# Substitutions in an antibody Fv directed at a bacterial methyltransferase

A protein surface rich in charged side chains is well served by water, and a binder must compensate for the water it displaces. The site considered here, on a methylated-DNA--[protein]-cysteine S-methyltransferase from Pseudomonadota, poses this problem: its helices and loops mix acidic and basic residues with a few nonpolar ones.

All structures and binding changes described here come from computational prediction, and none is measured.

Target sequence: MTARRSAHRIEENPAIQAIWDVVAQIPAGTVSTYGDVARAAGLPGRARQAGYALKHTPDGLHLPWHRVVGAGGKIVFPPGSSAFREQARRLRAEGVKVENGRVPRSALRLERLRGD

Starting Fv: VH: EVQLQQSGPELVQPGASVKISCKTSGYTFTADLMHWVKQSHGKSLEWIGGIYPYDGKTSYKQSFKDKATLTVDKSSSTAYMELNSLTSEDSAVYYCATQKLNYWGQGTLVTVSA VL: DILLTQSPAILSVSPGERVSFSCRASQSIYRLLHWFQQRINGSPRLLIEYASTLRSGIPSRFSGSGSGTDFTLTINSVESEDIADYYCQQMKSKPLTFGSGTKLEIK

Backbone model:
Amino acid sequence: MTARRSAHRIEENPAIQAIWDVVAQIPAGTVSTYGDVARAAGLPGRARQAGYALKHTPDGLHLPWHRVVGAGGKIVFPPGSSAFREQARRLRAEGVKVENGRVPRSALRLERLRGD
Amino acid sequence: EVQLQQSGPELVQPGASVKISCKTSGYTFTADLMHWVKQSHGKSLEWIGGIYPYDGKTSYKQSFKDKATLTVDKSSSTAYMELNSLTSEDSAVYYCATQKLNYWGQGTLVTVSA
Amino acid sequence: DILLTQSPAILSVSPGERVSFSCRASQSIYRLLHWFQQRINGSPRLLIEYASTLRSGIPSRFSGSGSGTDFTLTINSVESEDIADYYCQQMKSKPLTFGSGTKLEIK
Repeated sequence: MTARRSAHRIEENPAIQAIWDVVAQIPAGTVSTYGDVARAAGLPGRARQAGYALKHTPDGLHLPWHRVVGAGGKIVFPPGSSAFREQARRLRAEGVKVENGRVPRSALRLERLRGD
Repeated sequence: EVQLQQSGPELVQPGASVKISCKTSGYTFTADLMHWVKQSHGKSLEWIGGIYPYDGKTSYKQSFKDKATLTVDKSSSTAYMELNSLTSEDSAVYYCATQKLNYWGQGTLVTVSA
Repeated sequence: DILLTQSPAILSVSPGERVSFSCRASQSIYRLLHWFQQRINGSPRLLIEYASTLRSGIPSRFSGSGSGTDFTLTINSVESEDIADYYCQQMKSKPLTFGSGTKLEIK
């Protein structure tokens, strides 16, 4: 009740913080999907909430947001947008190919993201 | 194994500059922000700034913007910090550290002698 | 800048005792707080990330708790190798900041 009715309480929600922790653990050169991030954070089926959490990342927290992609390895930002170019640039810096707005299946690691 | 190997201690005169190196191995240098941290004798740690090696973009604590310059050499996987116009207040141990702050260099002692 | 206030400055305990280190933030930092150990002449060593997540390879006698502004590092049974300075550090806002530290001494 209370968490859904307050923007402050949403930002302090343990679910949001769990998503940040999961994303922080994604290794360089690999990616995970929004759905897999949410599932690893204990929130199966809540891919939109993972997207929300990444949109609200605090200034001092250097999360590897670029390692989170849509289903099938799709970069979800509009092609040609600054966000699209920045994500592709960061992924390429880590040795991940980005072609036709997608990363290859070999970069889509479904490894254990929790506790590692 | 991730390693951050810093250059050796520096004894310098006031007004001089010093350039500290941090050579890295065991991880993808361009993928991780490199932090630089100051620790004066008997005092806490103070964040200086960070640099993304891929594009050289930097951020600095305001008090260090005119004191420190962070650079990288991607071909050698080495980060650098240059400290200019040294005074006794700059005497400290300086560390480089990886983005998650989980790997640290051994520290570089800078002593500014009158 | 987010100020982190650590208390006390010095903790002096006997081996086997439980000890707790306090860190208070000047504003809410959620759970974005790390704890470091620094032995004499050593580099900082990350113990706890995100207030409560124990780093791999750190003994289980270390634990962390708290959120918002008040955080605690606990050693359930202090050992002589735990003699060190302990620092908290926040990851919410730039500039990143550290607490002033708490020195642990063993009687």

Numbering is sequential along each chain and follows no antibody convention. Each variant is made from, and compared with, the reference, meaning the best design up to that point. The starting Fv is the first reference.

## Heavy-chain A31E

Predicted binding of the heavy-chain A31E variant shows a large loss relative to the reference. In CDR-H1, A31 rests its methyl group against target E94. The glutamate variant has no reliable modelled pose, so its contacts are unknown, but the longer side chain may simply lack room. Alanine stays.

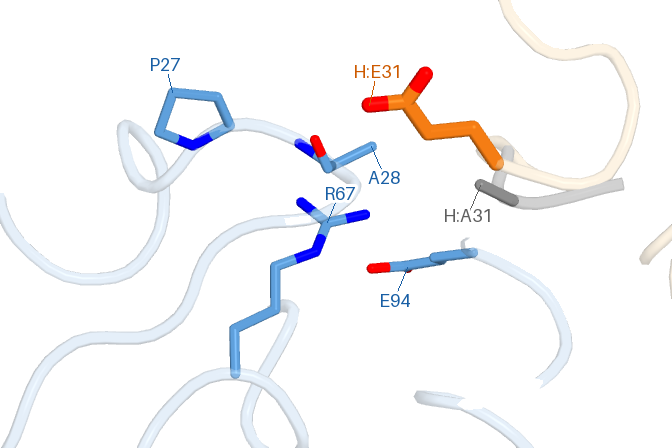
Heavy-chain A31E is overlaid on the reference pose near target A28, R67 and E94, with the old side chain gray, the new one orange and target residues blue. Here and below, any dashes link polar atoms that lie close in one sampled model; the text follows the consensus of the predictions, so the two can differ.

## Heavy-chain A31S

Relative to the reference, heavy-chain A31S makes the Fv a poorer predicted binder. Serine adds only a hydroxyl to the side chain that meets target E94, yet the complex again cannot be modelled with confidence. The position appears sensitive to even a small addition, and the substitution is dropped.

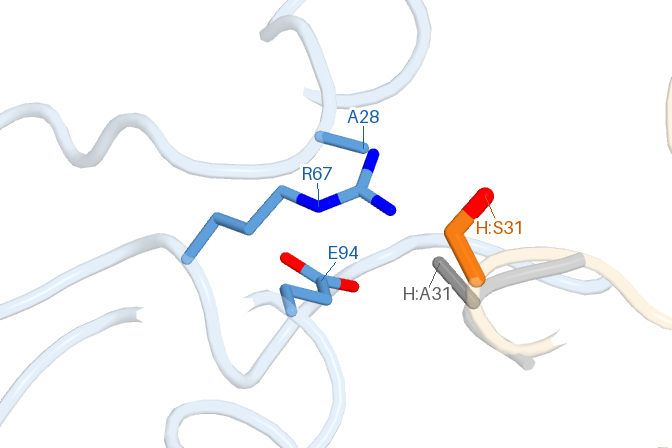
Heavy-chain A31S is overlaid on the reference pose near target A28, R67 and E94.

## Light-chain Y30G/M91R/K92Y

With light-chain Y30G/M91R/K92Y, the Fv is predicted to hold the target about as firmly as before. Glycine in CDR-L1 gives up the contacts of Y30 with target E12 and W20, only grazing E11 and E12. In CDR-L3, R91 keeps the backbone hydrogen bond of M91 to target L61 and adds side-chain bonds to H62 and the backbone of G60 and L61. Y92 lies against target E11 but lacks the backbone bonds of K92 to D59 and G60.

Elsewhere, light-chain S28 gains a hydrogen bond to target E12, and heavy-chain L33 leaves target H62. These gains and losses may cancel. The reference is unchanged.

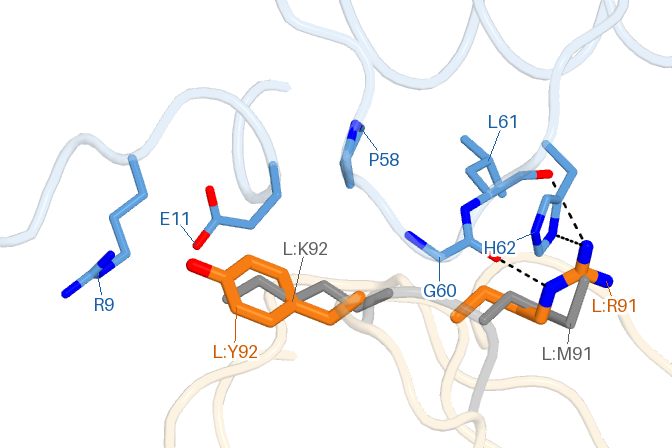
Light-chain M91R and K92Y are shown with target E11, P58, G60, L61 and H62.

## Heavy-chain Y54E/K100R with light-chain Y50L

For heavy-chain Y54E/K100R with light-chain Y50L, the computed result is a large loss in binding. In the reference, heavy-chain Y54 in CDR-H2 covers target R89 and A93, and light-chain Y50 in CDR-L2 covers target D21, A24 and L61. Heavy-chain K100 in CDR-H3 only brushes target A24 and Q25.

No dependable pose emerges for the variant. Removing both aromatic rings is a plausible cause, although no single substitution can be blamed. None is kept.

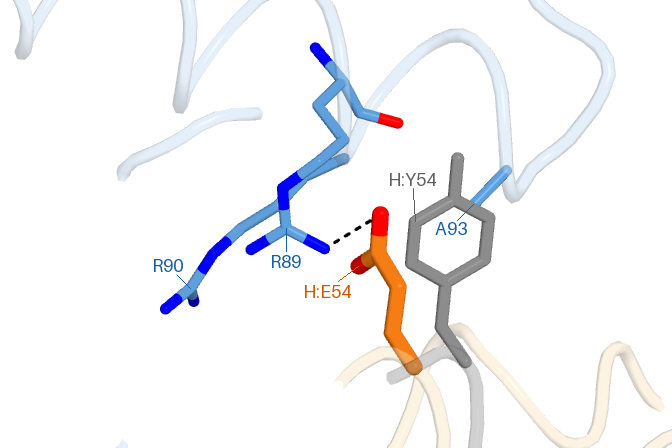
Heavy-chain Y54E is shown with target R89, R90 and A93.

## Light-chain S93L

Compared with the reference, light-chain S93L yields a weaker predicted binder. Serine and leucine at this CDR-L3 position both make only glancing contact with target D59 and G60, while light-chain M91 gains a side-chain contact with target L61. The contacts do not explain the loss. Serine is retained.

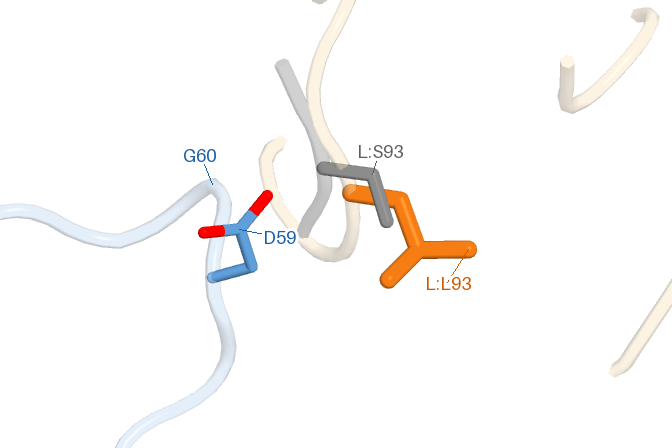
Light-chain S93L is shown with target D59 and G60.

## Heavy-chain T28I/T30I/Y54F

With heavy-chain T28I/T30I/Y54F, the Fv is predicted to hold the target much more firmly. In CDR-H1, T28 has no persistent contact and T30 just reaches target A93, whereas I28 settles against target A28 and I30 against A93. F54 keeps the tyrosine's contacts with target R89 and A93 and adds R90. Heavy-chain Y52 also comes to rest on target H62.

Each substitution removes a hydroxyl and leaves a more hydrophobic side chain, which should suit alanine methyl groups and the aliphatic stems of arginines. Their individual shares are not resolved here. This variant becomes the reference.

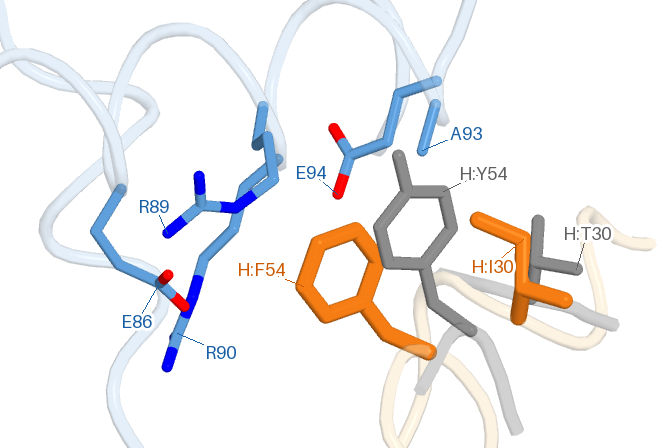
Heavy-chain T30I and Y54F are shown with target E86, R89, R90, A93 and E94.

## Light-chain K92Y

Examined alone on the new reference, light-chain K92Y gives a loss in predicted binding. The tyrosine meets target P58 and keeps the backbone hydrogen bond to G60, but the bond to D59 disappears. Light-chain R31 gains a hydrogen bond to target Q17, while light-chain Y30 leaves target W20. Weaker backbone pairing with the target loop may outweigh the new contacts. Lysine stays.

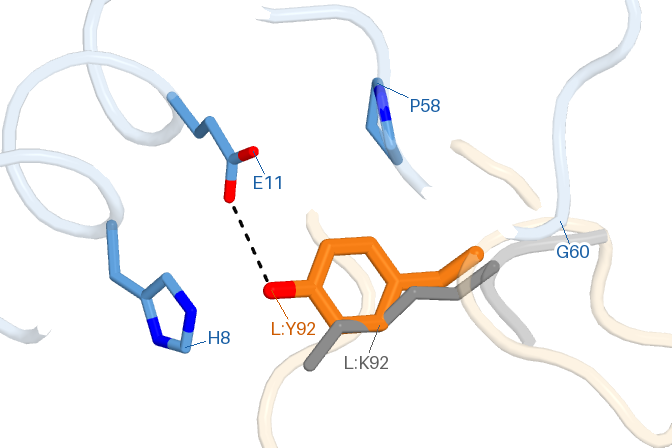
Light-chain K92Y is shown with target H8, E11, P58 and G60.

## Heavy-chain A31G

Relative to the reference, heavy-chain A31G makes the Fv a better predicted binder. In the reference, A31 touches target E94 and hydrogen-bonds through its backbone to target R67. Glycine gives up the E94 contact and keeps the bond, and neighboring heavy-chain D32 now forms a salt bridge with R67. Light-chain Y30 loses contact with target W20.

Removing the methyl group probably lets CDR-H1 sit closer or adjust its backbone, bringing the aspartate within reach of the arginine. The variant is carried forward as the reference.

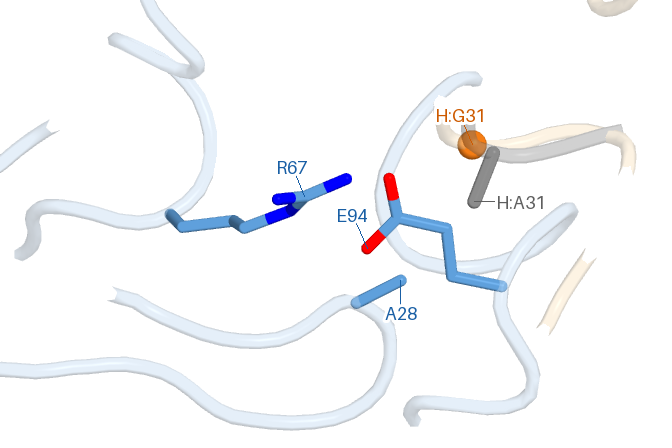
Heavy-chain A31G is shown with target A28, R67 and E94.

## Heavy-chain I28L/D32L with light-chain Y50S

With heavy-chain I28L/D32L and light-chain Y50S, the modelled Fv holds the target far less firmly. Heavy-chain L28 contacts target A28 and E94 as isoleucine does, but L32 forfeits the salt bridge to target R67 and finds no lasting partner. Light-chain S50 replaces ring contact with target D21 by a hydrogen bond.

In the heavy chain, Y52 loses target R90 and K100 loses its hydrogen bond to target Q25. In the light chain, R31 pairs with target D21, E49 no longer sits close to that like charge, and Y30 regains target W20. The missing R67 bridge and the missing ring are likely contributors, though neither is isolated. The reference stands.

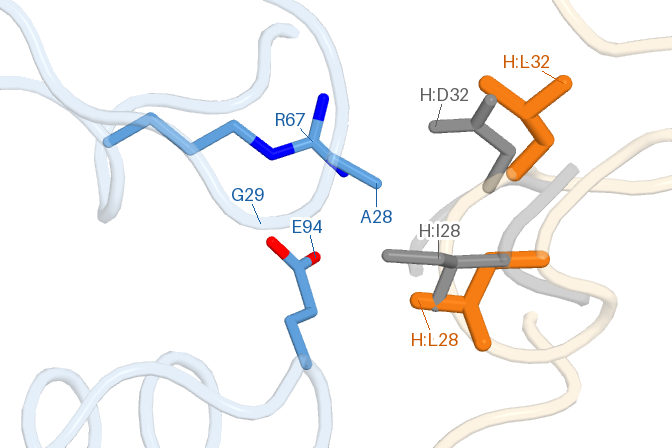
Heavy-chain I28L and D32L are shown with target A28, G29, R67 and E94.

## Heavy-chain L33I/Y52F with light-chain T53G

Computed binding for heavy-chain L33I/Y52F with light-chain T53G falls below that of the reference. Heavy-chain I33 still contacts target H62, and F52 still contacts H62 and R90. In the light chain, G53 sheds a marginal contact with target D21, and Y30 regains target W20. These small differences leave the loss unexplained, and the substitutions are discarded.

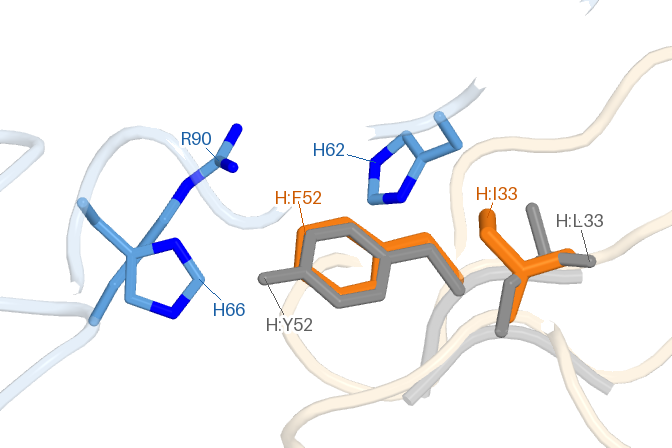
Heavy-chain L33I and Y52F are shown with target H62, H66 and R90.

## Heavy-chain G31R

Against the reference, heavy-chain G31R makes the Fv a much poorer predicted binder. Glycine bonds to target R67 through its backbone, whereas the arginine variant cannot be placed reliably. Since glutamate also fares badly here, size is a likelier cause than the sign of the charge. Glycine stays.

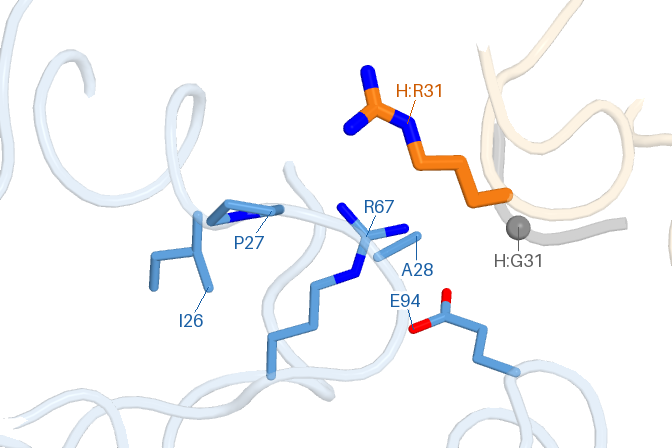
Heavy-chain G31R is overlaid on the reference pose near target A28, R67 and E94.

## Light-chain R55S

With light-chain R55S, the Fv is expected to hold the target about as firmly. R55 in CDR-L2 forms a salt bridge with target D116, and serine makes no stable contact; light-chain Y30 regains target W20. D116 ends the target chain, where mobility and exposure to water may make an ion pair worth little. The reference keeps arginine.

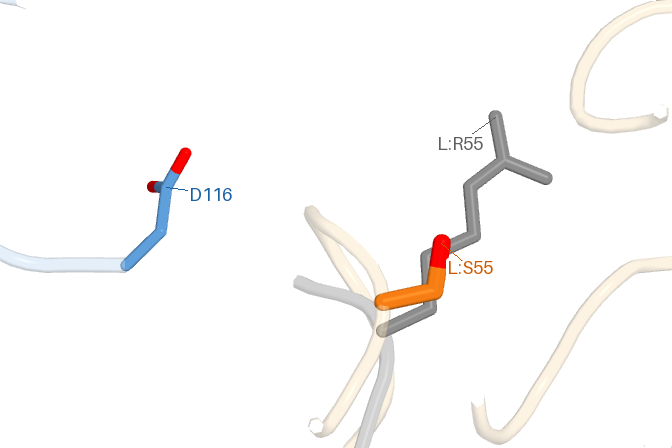
Light-chain R55S is shown with target D116.

## Heavy-chain F54Y

Predicted binding of the heavy-chain F54Y reversion is on a par with the reference. Tyrosine keeps the contacts with target R89, R90 and A93, and also touches and hydrogen-bonds to E86. Heavy-chain Y52 loses target R90, and heavy-chain D55 is no longer close to the like charge of target E86.

Either ring therefore serves, suggesting that the earlier gain from T28I/T30I/Y54F owes more to one or both isoleucines. Phenylalanine is retained.

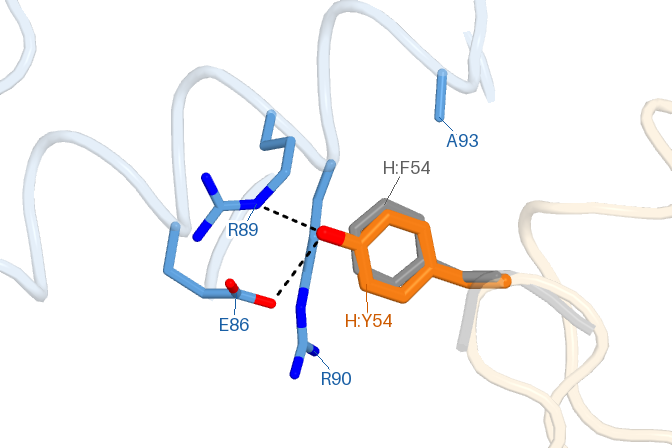
Heavy-chain F54Y is shown with target E86, R89, R90 and A93.

## Heavy-chain D32E with light-chain R31H/E49T

Relative to the reference, heavy-chain D32E with light-chain R31H/E49T gives a roughly equivalent predicted binder. Heavy-chain E32 preserves the salt bridge to target R67. Light-chain H31 keeps the arginine's contact with target Q17 and adds a hydrogen bond to D21, while T49 removes a framework negative charge from beside D21.

Light-chain Y30 regains target W20, but heavy-chain K100 loses its bond to target Q25. The apparently improved pairing around D21 brings no net gain in this combination, which is not adopted.

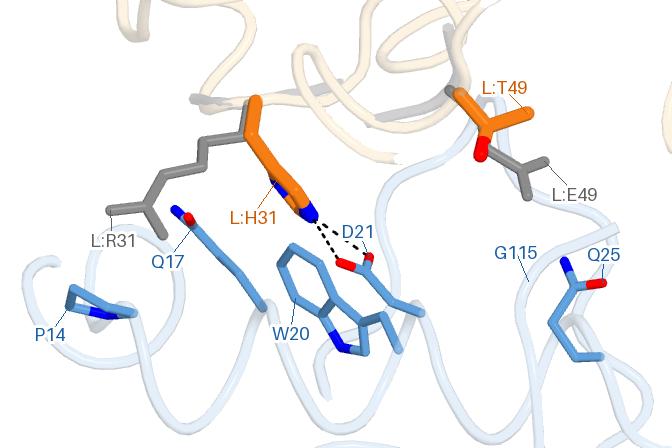
Light-chain R31H and E49T are shown with target Q17, W20, D21 and Q25.

## Heavy-chain G31I

With heavy-chain G31I, the Fv is predicted to hold the target much less firmly. The variant yields no trustworthy pose, so the backbone bond to target R67 cannot be assessed. Isoleucine is uncharged but bulky and branched close to the backbone, which supports a steric explanation. Glycine remains.

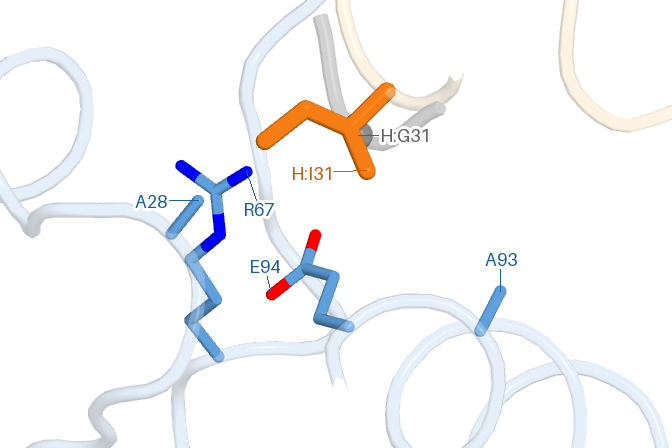
Heavy-chain G31I is overlaid on the reference pose near target A28, R67, A93 and E94.

## Light-chain S56D

For light-chain S56D, the result is parity with the reference in predicted binding. S56 in CDR-L2 touches target D116 and bonds to it through the backbone, while aspartate makes no sustained contact. Light-chain Y30 again recovers target W20. As with R55S, releasing D116 appears to cost little. The reference is unchanged.

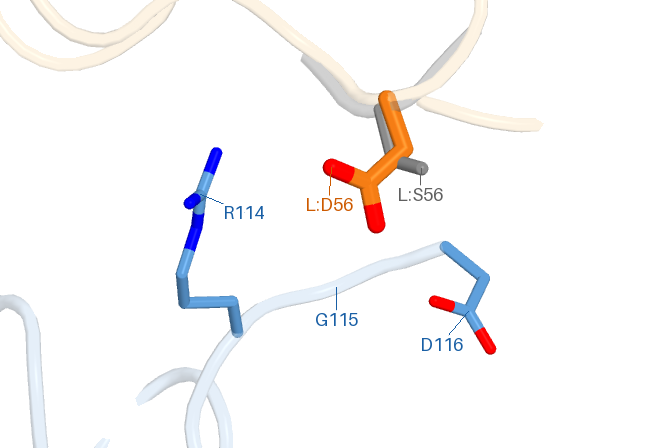
Light-chain S56D is shown with target R114, G115 and D116.

## Heavy-chain G31F/F54S with light-chain Y30F

Compared with the reference, heavy-chain G31F/F54S with light-chain Y30F produces a far weaker predicted binder. The heavy-chain substitutions put a ring where glycine approaches target R67 and remove the ring covering target R89, R90 and A93. Light-chain Y30, which lies against target E11 and E12, loses its hydroxyl.

The variant's pose is too uncertain to interpret. G31F could suffice to explain the loss, given the other bulky residues tried there, but it is not tested alone. None of these substitutions is kept.

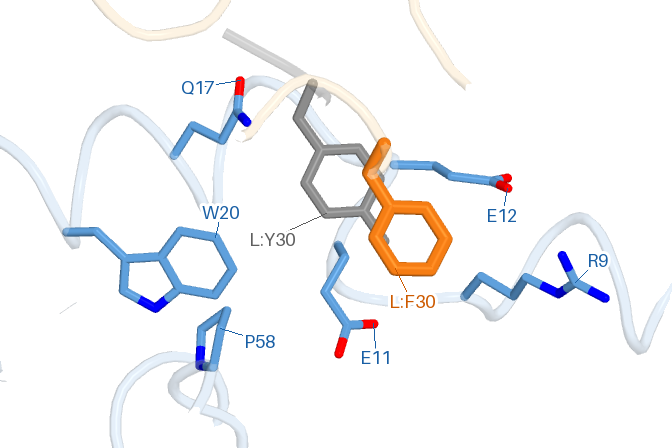
Light-chain Y30F is shown with target E11, E12, Q17, W20 and P58.

## The final design and the preferences of the site

The best design overall carries heavy-chain T28I/T30I/A31G/Y54F and an unchanged light chain. Its interface is modelled with confidence, and its predicted binding is far better than that of the starting Fv.

Final Fv: VH: EVQLQQSGPELVQPGASVKISCKTSGYIFIGDLMHWVKQSHGKSLEWIGGIYPFDGKTSYKQSFKDKATLTVDKSSSTAYMELNSLTSEDSAVYYCATQKLNYWGQGTLVTVSA VL: DILLTQSPAILSVSPGERVSFSCRASQSIYRLLHWFQQRINGSPRLLIEYASTLRSGIPSRFSGSGSGTDFTLTINSVESEDIADYYCQQMKSKPLTFGSGTKLEIK

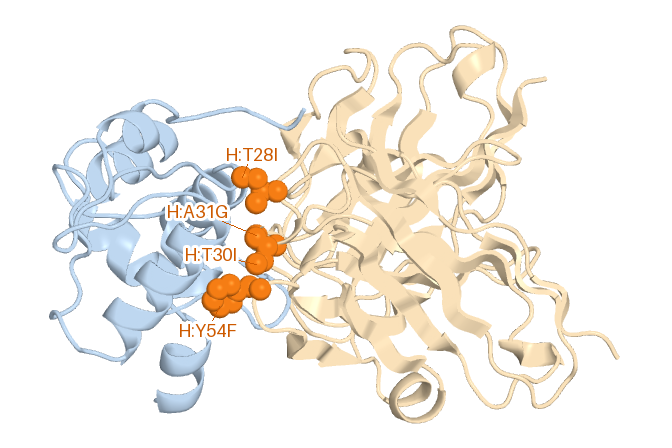
The final complex is shown with the target pale blue, the binder pale orange and the side chains that differ from the start as orange spheres.

The predictions favor a close fit of CDR-H1 to the target. Heavy-chain position 31 does best as glycine, with its backbone bonded to target R67, and every residue tried that is larger than alanine is disfavored. Beside it, the results point to an acidic residue at position 32 to pair with R67, and isoleucines at 28 and 30 against target A28, E94 and A93. At heavy-chain 54, phenylalanine and tyrosine serve equally over target R89, R90 and A93.

The target loop from P58 to H62 is the other apparent anchor. It is held by backbone hydrogen bonds from light-chain M91, K92 and K94, by nonpolar contact from light-chain L32 and L96, and by heavy-chain L33, Y52 and Q99 around H62. Light-chain K92Y and S93L each lower predicted binding here, whereas contacts with target D116 appear individually dispensable.

Above all, the predictions argue against bulk at heavy-chain 31. With less certainty, because the evidence comes from combined substitutions, they also argue against losing the acid at heavy-chain 32 or the aromatic rings at heavy-chain 54 and light-chain 50.